Substitutions in a minibinder against UPF0178 protein SAMN05421737_10767

The target is UPF0178 protein SAMN05421737_10767 from Shouchella.

Target sequence: MGTKRNQIVYVDADSCPVKEEIISLCETYECDVVFVCSYAHDLNAPAHIKIVQVDCHKEAVDLYILAAVKETDVCVTQDYGLASLLLMKGVYVVSPRGHRYDEKTMDEMLQSRYLSQKERRSGKKVRGGPKKFTAIERDRFKQNLASLLDGE

Starting binder sequence: QSKARKKFDKILSKFYDEFIDLAIEKRAGKSNDDDDSEEFRKKIRKKVEKMLKEFRKVFDEAKDDGGHDDDPIRKFAESLEILAEILLR

Folding the sequences together gives this model.
Amino acid sequence: MGTKRNQIVYVDADSCPVKEEIISLCETYECDVVFVCSYAHDLNAPAHIKIVQVDCHKEAVDLYILAAVKETDVCVTQDYGLASLLLMKGVYVVSPRGHRYDEKTMDEMLQSRYLSQKERRSGKKVRGGPKKFTAIERDRFKQNLASLLDGE
Amino acid sequence: QSKARKKFDKILSKFYDEFIDLAIEKRAGKSNDDDDSEEFRKKIRKKVEKMLKEFRKVFDEAKDDGGHDDDPIRKFAESLEILAEILLR
């Protein structure tokens, strides 16, 4: 048994609806939490939570997380592009809606990007943002994140 | 505000999307065959060369605007290293 390593949960925080759940679980499992966001003044978090503010560029949050994570860490994000790069780096990735990213979600990500790009070329407005977040999704997220933090 | 920084950010954003597309393409069904791996590396090399050409043009323009801030150049180089390392594993 090696020294217990500091596992960190990195959160793409600009539009994360499960911040309280993440904080609570990381307290339970004694993991560190880092919220990464473009504008810190919009983020409400307890004082002991680390907040990293990056430039407001589209990819700045992603690149910060990609530089900082290690294979034992976890990332919470809705961004399929970031998830695809994190998976190649061997990092665990969970959607706020509760699913883990894996090979199946990679196929869904490709289809989603294709459809969004096709609609922009046609001039059609893309309105495929997240639906209202449900209690079932919160429970699924808590179960899947707890499983990851427990060493599964 | 520095025009060079905005142009660096635009170049990085453009190629970040292209690198994501390459990552998805690699995982979506490319064989681990040596020939397929070599062609993938060639695609990455071509994209890196193109990005460096665009970066050089912006760097030359920055000399004209008196932009001696090395911060955008360092961030760009770090970002390129991160993305290339992930894709070339």

Every structure and outcome here is a computed prediction, not a laboratory measurement.

1. The variant changes binder leucine 12 to isoleucine and isoleucine 20 to serine, both in helix 1. Leu12 rests against target Glu59 and Leu63, and Ile20 against target Gly81, Leu85 and Arg113. The pair is expected to reduce affinity greatly, so the starting design remains the current lead. No reliable binding arrangement emerges. Small, polar serine probably gives up hydrophobic packing, though either substitution could be responsible.

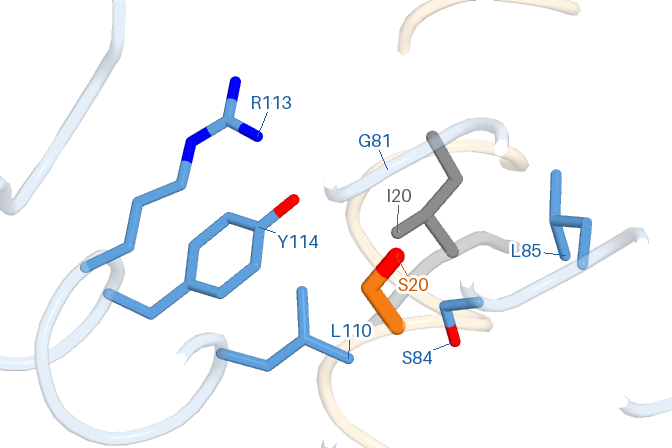
Isoleucine 20 to serine, with the old side chain gray, the new one orange and target residues, including Gly81, Leu85 and Arg113, blue. Dashes in these pictures mark polar contacts in a single prediction; some don't hold up in repeat predictions, and the text doesn't count them.

2. In binder helix 3, the substitution is leucine 83 to methionine. Leu83 contacts target Leu63. The variant is a poorer predicted binder than the current lead. Met83 keeps that contact, but binder Asp21 loses its salt bridge to target Arg113, and binder Arg89 its polar links to target Glu71 and Lys89. The longer side chain may shift how the binder sits.

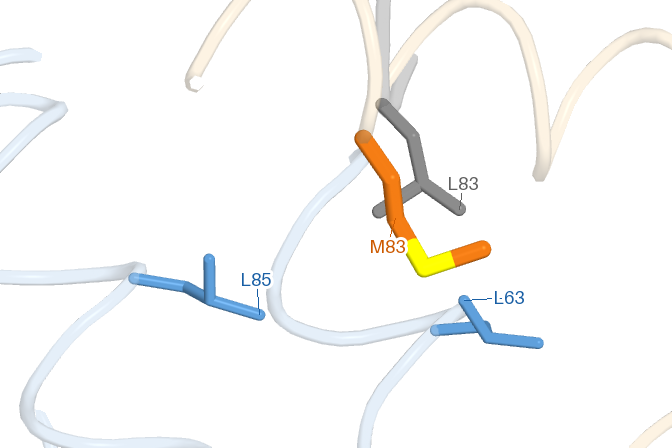
Leucine 83 to methionine, beside target Leu63 and Leu85.

3. Changing binder alanine 23 to valine enlarges a helix 1 residue that grazes target Ser84, Leu85 and Met88. This comes out behind in the prediction. Val23 meets target Met88 and binder Phe19 reaches target Leu85, while binder Lys26 leaves Met88. A branched side chain may crowd this spot despite adding contacts.

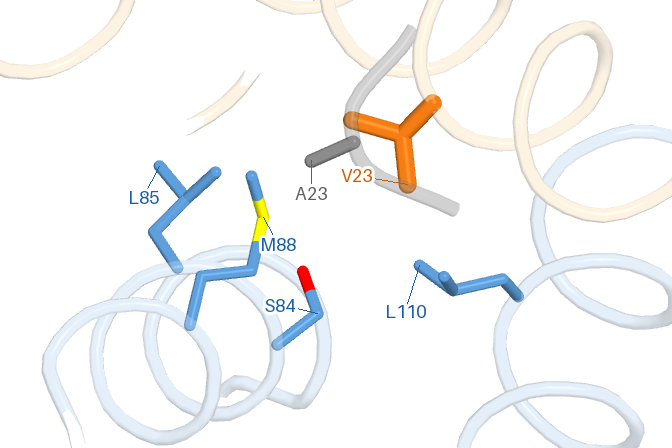
Alanine 23 to valine, near target Ser84, Leu85 and Met88.

4. This variant combines arginine 5 to glutamine with alanine 23 to leucine in binder helix 1. Arg5 forms a salt bridge with target Asp55, and Ala23 lies just within reach of target Ser84, Leu85 and Met88. It is expected to be a weaker binder. Its placement on the target is uncertain, and lost charge and added bulk are both possible causes.

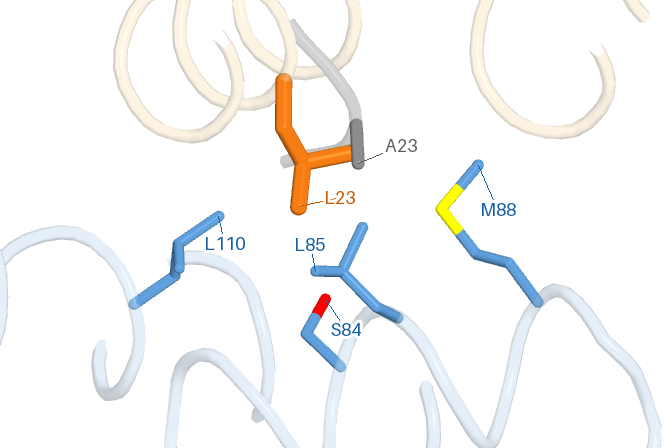
Alanine 23 to leucine, with target Ser84, Leu85, Met88 and Leu110.

5. Binder isoleucine 20 to tyrosine replaces the side chain lying against target Gly81, Leu85 and Arg113. The prediction puts this variant far behind the current lead. It yields no dependable complex. The surface around target Gly81 may suit a compact aliphatic group better than a long aromatic one.

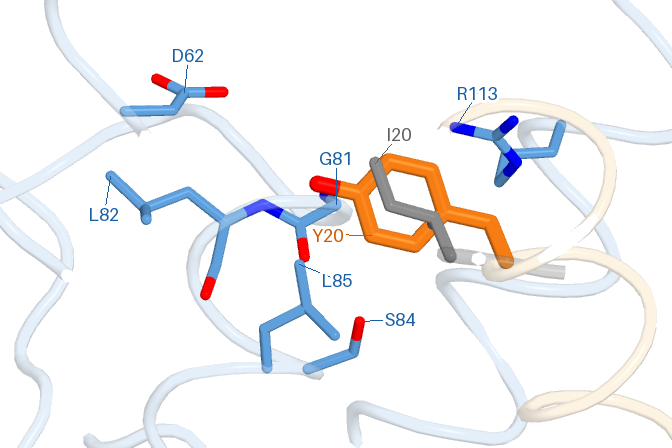
Isoleucine 20 to tyrosine, laid onto the earlier design's pose, near target Gly81, Leu85 and Arg113.

6. The substitution is arginine 27 to leucine in binder helix 1. Arg27 makes a salt bridge with target Glu103 and touches target Met106. The change is expected to enhance affinity greatly, and the variant becomes the current lead. Leu27 nestles among target Ser84, Leu87, Met88 and Met106, and binder Ile24 also reaches Ser84, although binder Arg89 loses its hydrogen bond to the backbone of target Lys89. Covering this largely nonpolar patch appears to be worth more than the salt bridge.

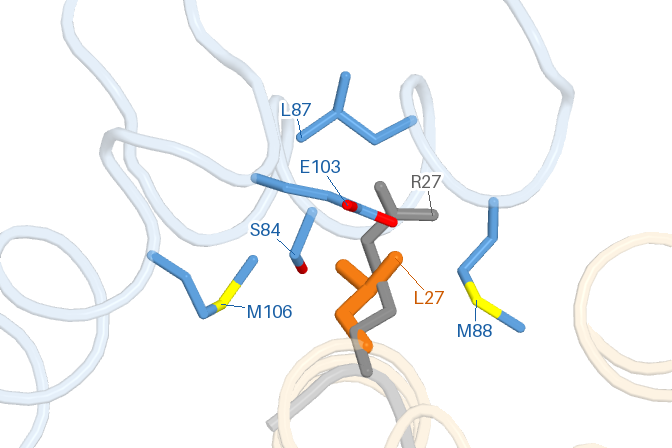
Arginine 27 to leucine, among target Ser84, Leu87, Met88, Glu103 and Met106.

7. With Leu27 carried forward, the variant changes isoleucine 86 to leucine in binder helix 3. Ile86 contacts target Leu66, Met88 and Lys89. The result is a much poorer predicted binder. Leu86 keeps target Lys89 but trades Leu66 and Met88 for Leu85, and binder Ile24 leaves target Ser84. Since the two side chains are equal in size, the position of the branch probably matters.

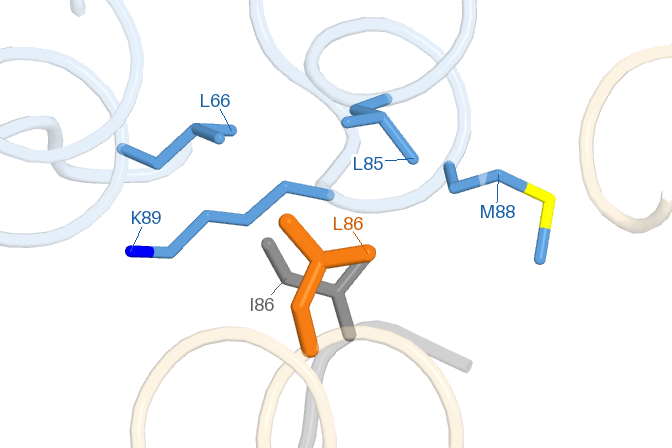
Isoleucine 86 to leucine, with target Leu66, Leu85, Met88 and Lys89.

8. Binder alanine 23 to isoleucine alters a residue that sits against target Ser84 in the current lead. Affinity is expected to be sharply reduced. The binder cannot be placed with any certainty. As with valine, the likely problem is too little room between helix 1 and the target.

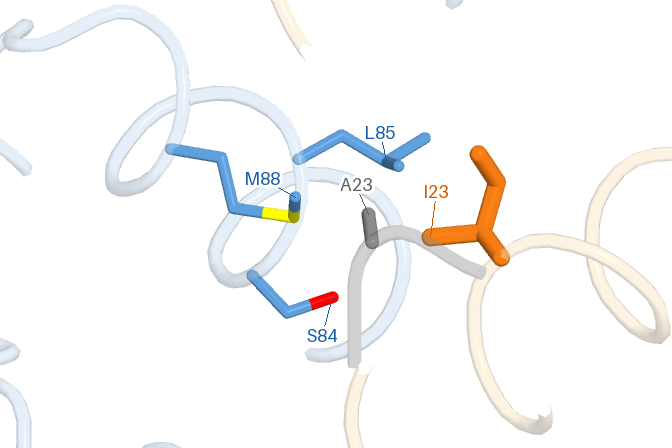
Alanine 23 to isoleucine, beside target Ser84, Leu85 and Met88.

9. The variant pairs binder leucine 12 to isoleucine with arginine 89 to threonine. Leu12 contacts target Leu63, while Arg89, at the binder's C terminus, only brushes target Glu71 and Met88. It comes out far behind in the prediction. Ile12 merely skims target Glu59, and Thr89 has no consistent partner. Lost packing at position 12 is a plausible cause, but neither substitution is tested alone.

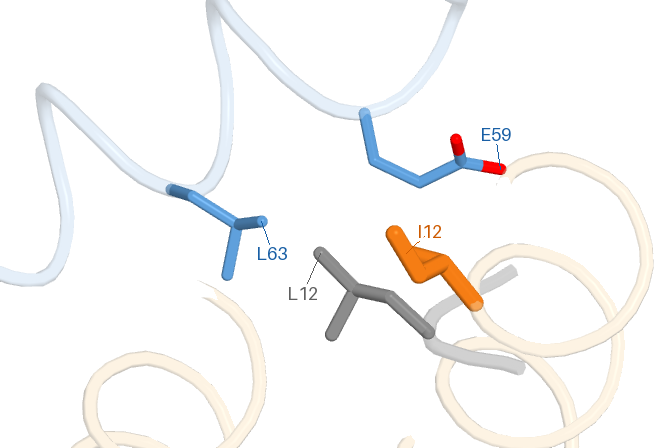
Leucine 12 to isoleucine, near target Glu59 and Leu63.

10. Proline 72 to glutamate and lysine 75 to histidine come together in binder helix 3. Pro72 makes no lasting target contact, and Lys75 lightly touches target Asp55 and His57. The variant is a better predicted binder and becomes the current lead, carrying Leu27, Glu72 and His75. Neither new residue steadily engages the target. Binder Leu87 gains target Leu85, while binder Ser79 leaves target Leu63. These contacts do not clearly explain the gain. Removing proline may steady the helix, but the two substitutions cannot be separated.

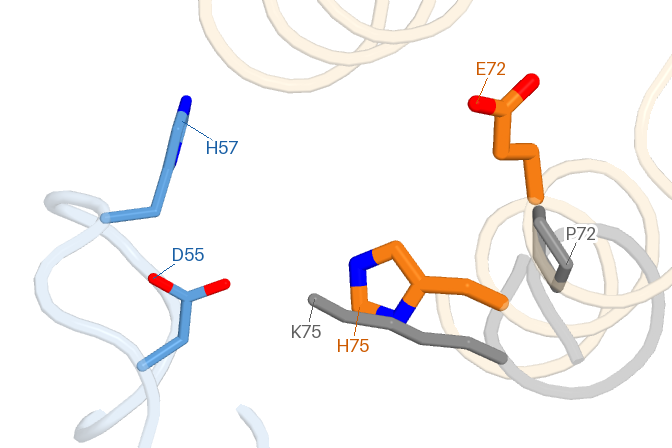
Proline 72 to glutamate and lysine 75 to histidine, with target Asp55 and His57.

11. In the same binder helix, phenylalanine 76 to isoleucine accompanies leucine 83 to methionine. Phe76 has no regular target partner, and Leu83 touches target Leu63. This is expected to be a much weaker binder than the current lead. Ile76 remains unengaged and Met83 keeps Leu63, while binder Ala23 and Ser79 settle against target Ser84 and Leu63, respectively. The contacts leave the drop unexplained. Methionine alone is unfavorable in variant 2, but both substitutions may contribute.

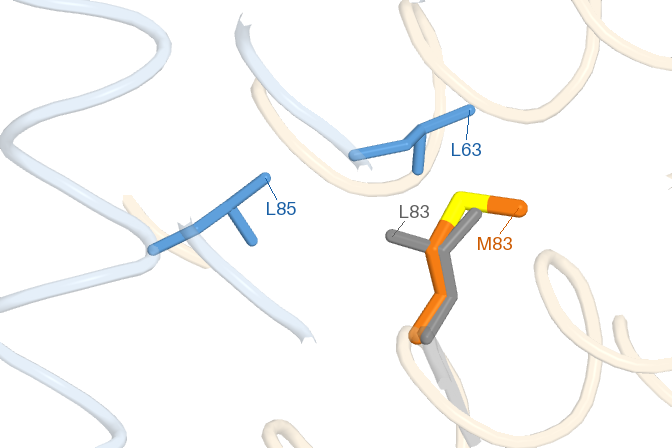
Leucine 83 to methionine, shown with target Leu63 and Leu85.

12. Binder alanine 23 to leucine now appears alone. Ala23 makes only glancing contact with target Ser84, Leu85 and Met88. The variant is a far poorer predicted binder. No trustworthy bound structure results. Valine, isoleucine and leucine all trail alanine, which suggests that the space fits only a small side chain.

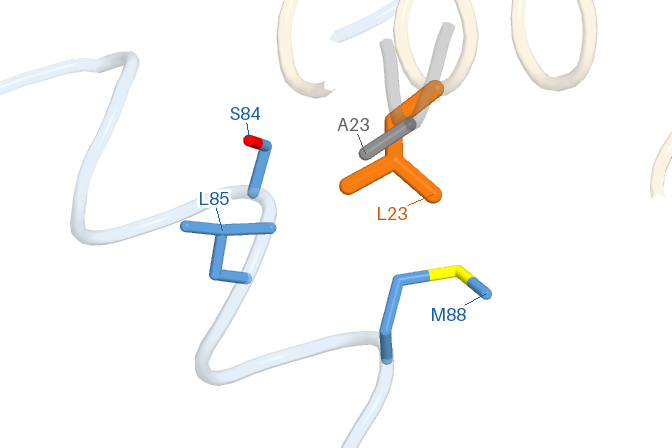
Alanine 23 to leucine, laid onto the earlier design's pose, beside target Ser84, Leu85 and Met88.

13. The binder substitutions are aspartate 9 to serine, in helix 1, and leucine 83 to valine. Asp9 grazes target His57 and Glu59, and Leu83 rests on target Leu63. Together they are expected to reduce affinity. Ser9 holds no stable contact, and Val83 meets target Leu85 instead of Leu63. Binder Ser13 gains a hydrogen bond to target Glu59, but binder Arg5 loses its salt bridge to target Asp55. Valine may be too short to stand in for leucine, though its effect is not isolated.

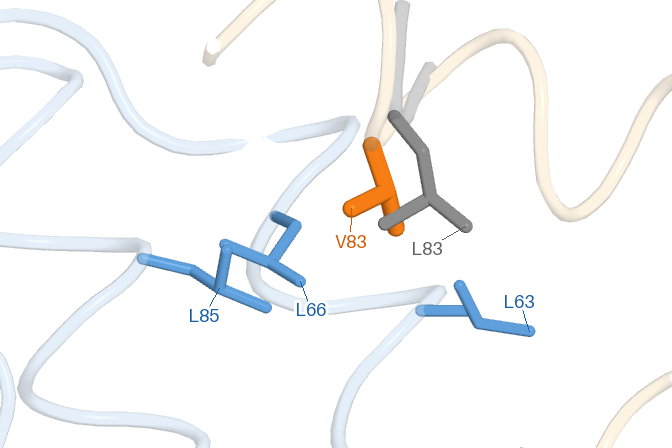
Leucine 83 to valine, among target Leu63, Leu66 and Leu85.

14. Binder leucine 27 to arginine restores the starting residue. In the current lead, Leu27 contacts target Ser84, Leu87, Met88, Glu103 and Met106. The reversal comes out far behind in the prediction. Arg27 pairs with target Glu103 and hydrogen-bonds to target Ser84, but binder Ile20, Asp21 and Ile24 lose target Leu85, Arg113 and Met106, respectively. This supports the inference from variant 6 that polar bonds here do not make up for hydrophobic fit.

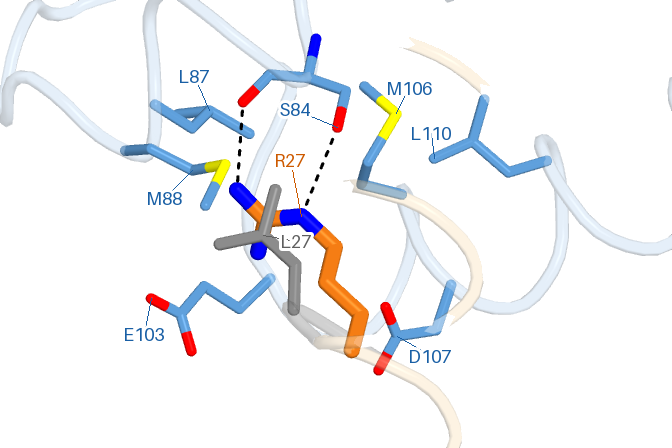
Leucine 27 to arginine, with target Ser84, Leu87, Met88, Glu103 and Met106.

15. The variant changes binder isoleucine 20 to leucine, where Ile20 lies over target Gly81 and Leu85. A much weaker binder is expected. Leu20 retains only Gly81. Binder Leu12 and Ile24 part from target Glu59 and Met106, respectively, and binder Asp17 loses its salt bridge to target Lys58. Alongside the serine and tyrosine variants, this suggests that isoleucine's particular shape helps seat helix 1.

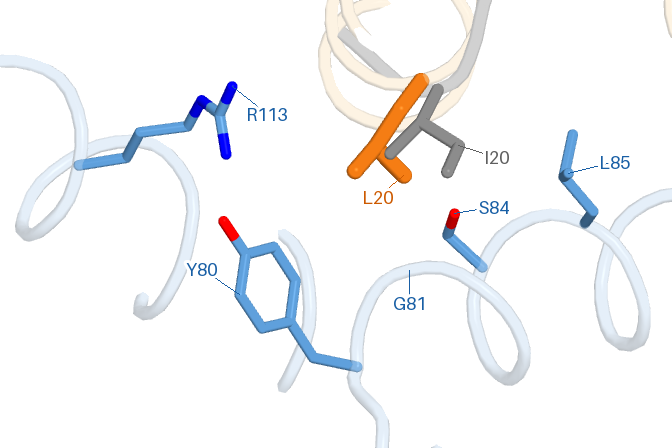
Isoleucine 20 to leucine, near target Gly81, Ser84, Leu85 and Arg113.

16. Binder aspartate 9 to histidine replaces a residue at the fringe of target His57 and Glu59. The substitution is expected to reduce affinity. His9 leans on target His57, and binder Ala23, Ser79 and Ile86 gain contact with target Ser84, Leu63 and Leu85, respectively. These added contacts offer no explanation for the decline.

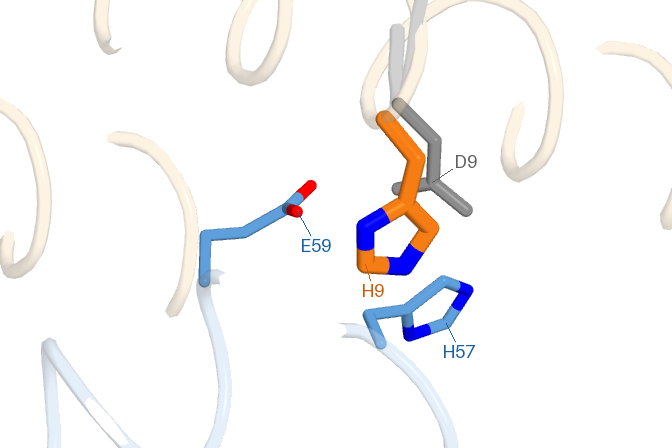
Aspartate 9 to histidine, beside target His57 and Glu59.

17. Arginine 5 to glutamine joins serine 13 to threonine in binder helix 1. Arg5 forms a salt bridge with target Asp55, and Ser13 brushes target Lys58 and Glu59. The variant comes out about level in the prediction, and the current lead is kept. Gln5 only skims target His57, Thr13 hydrogen-bonds to target Glu59, and binder Ser79 regains target Leu63. The gains may offset the lost salt bridge, or neither substitution may matter much.

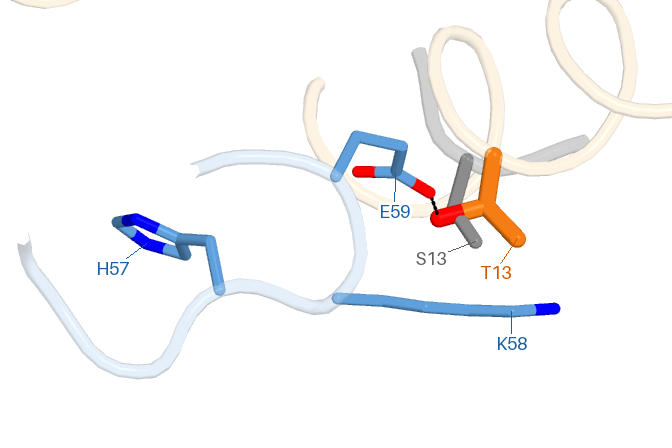
Serine 13 to threonine, with target His57, Lys58 and Glu59.

18. Binder phenylalanine 76 to isoleucine appears by itself, at a position without persistent target contact. It is expected to reduce affinity greatly. Ile76 likewise finds no steady partner. Binder Asp17 loses its salt bridge to target Lys58, while binder Ser13, Ala23 and Ser79 gain contact with target Glu59, Ser84 and Leu63, respectively. The contacts do not account for so large a drop. The aromatic ring may support the binder's own fold, which would also fit variant 11.

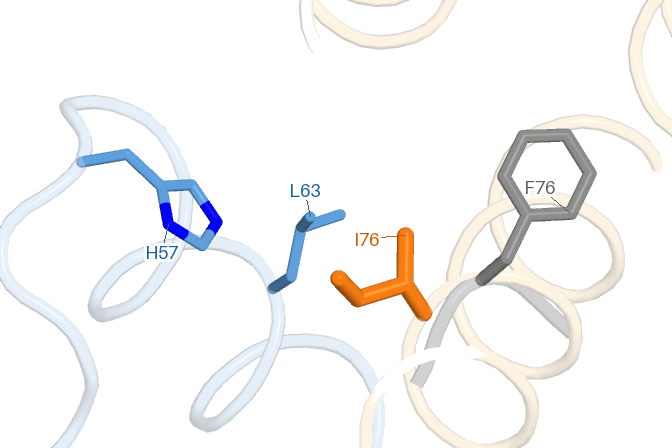
Phenylalanine 76 to isoleucine, with the old binder laid onto the new pose and target His57 and Leu63 shown.

The best design overall is variant 10, a far better predicted binder than the start, with a confidently modelled interface. It carries arginine 27 to leucine, proline 72 to glutamate and lysine 75 to histidine.

Final binder sequence: QSKARKKFDKILSKFYDEFIDLAIEKLAGKSNDDDDSEEFRKKIRKKVEKMLKEFRKVFDEAKDDGGHDDDEIRHFAESLEILAEILLR

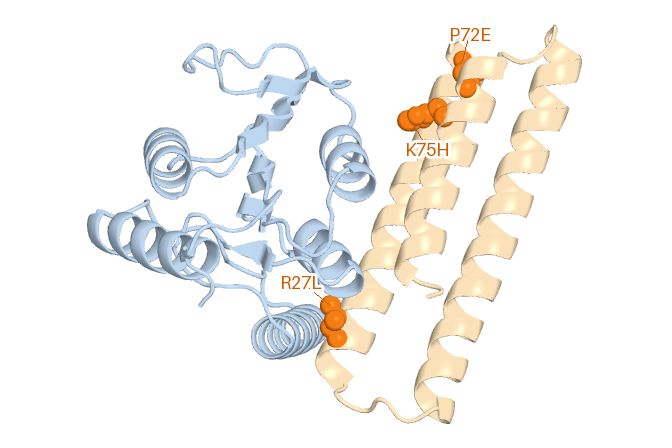
The whole final complex, with the target pale blue, the binder pale orange and the side chains that differ from the start as orange spheres.

Against this target, the predictions favor a closely fitted hydrophobic face built from binder helices 1 and 3. The clearest preference is for leucine over arginine at binder position 27, facing target Leu87, Met88 and Met106. They also favor isoleucine at 20 over target Gly81 and Leu85, isoleucine at 86 against target Leu66, Met88 and Lys89, leucine at 83 on target Leu63, and a small alanine at 23.

Other modelled contacts are never varied directly. Binder Tyr16 lies on target Leu85 and hydrogen-bonds to target Asp62, binder Ile24 covers target Met106 and Leu110, and binder Asp17 and Asp21 pair with target Lys58 and Arg113, respectively. Away from direct contact, the predictions favor keeping binder Phe76 and adopting Glu72 and His75 together. They disfavor bulk at binder position 23 and seemingly conservative hydrophobic swaps at 20, 76, 83 and 86. An extra contact or salt bridge does not by itself signal stronger predicted binding.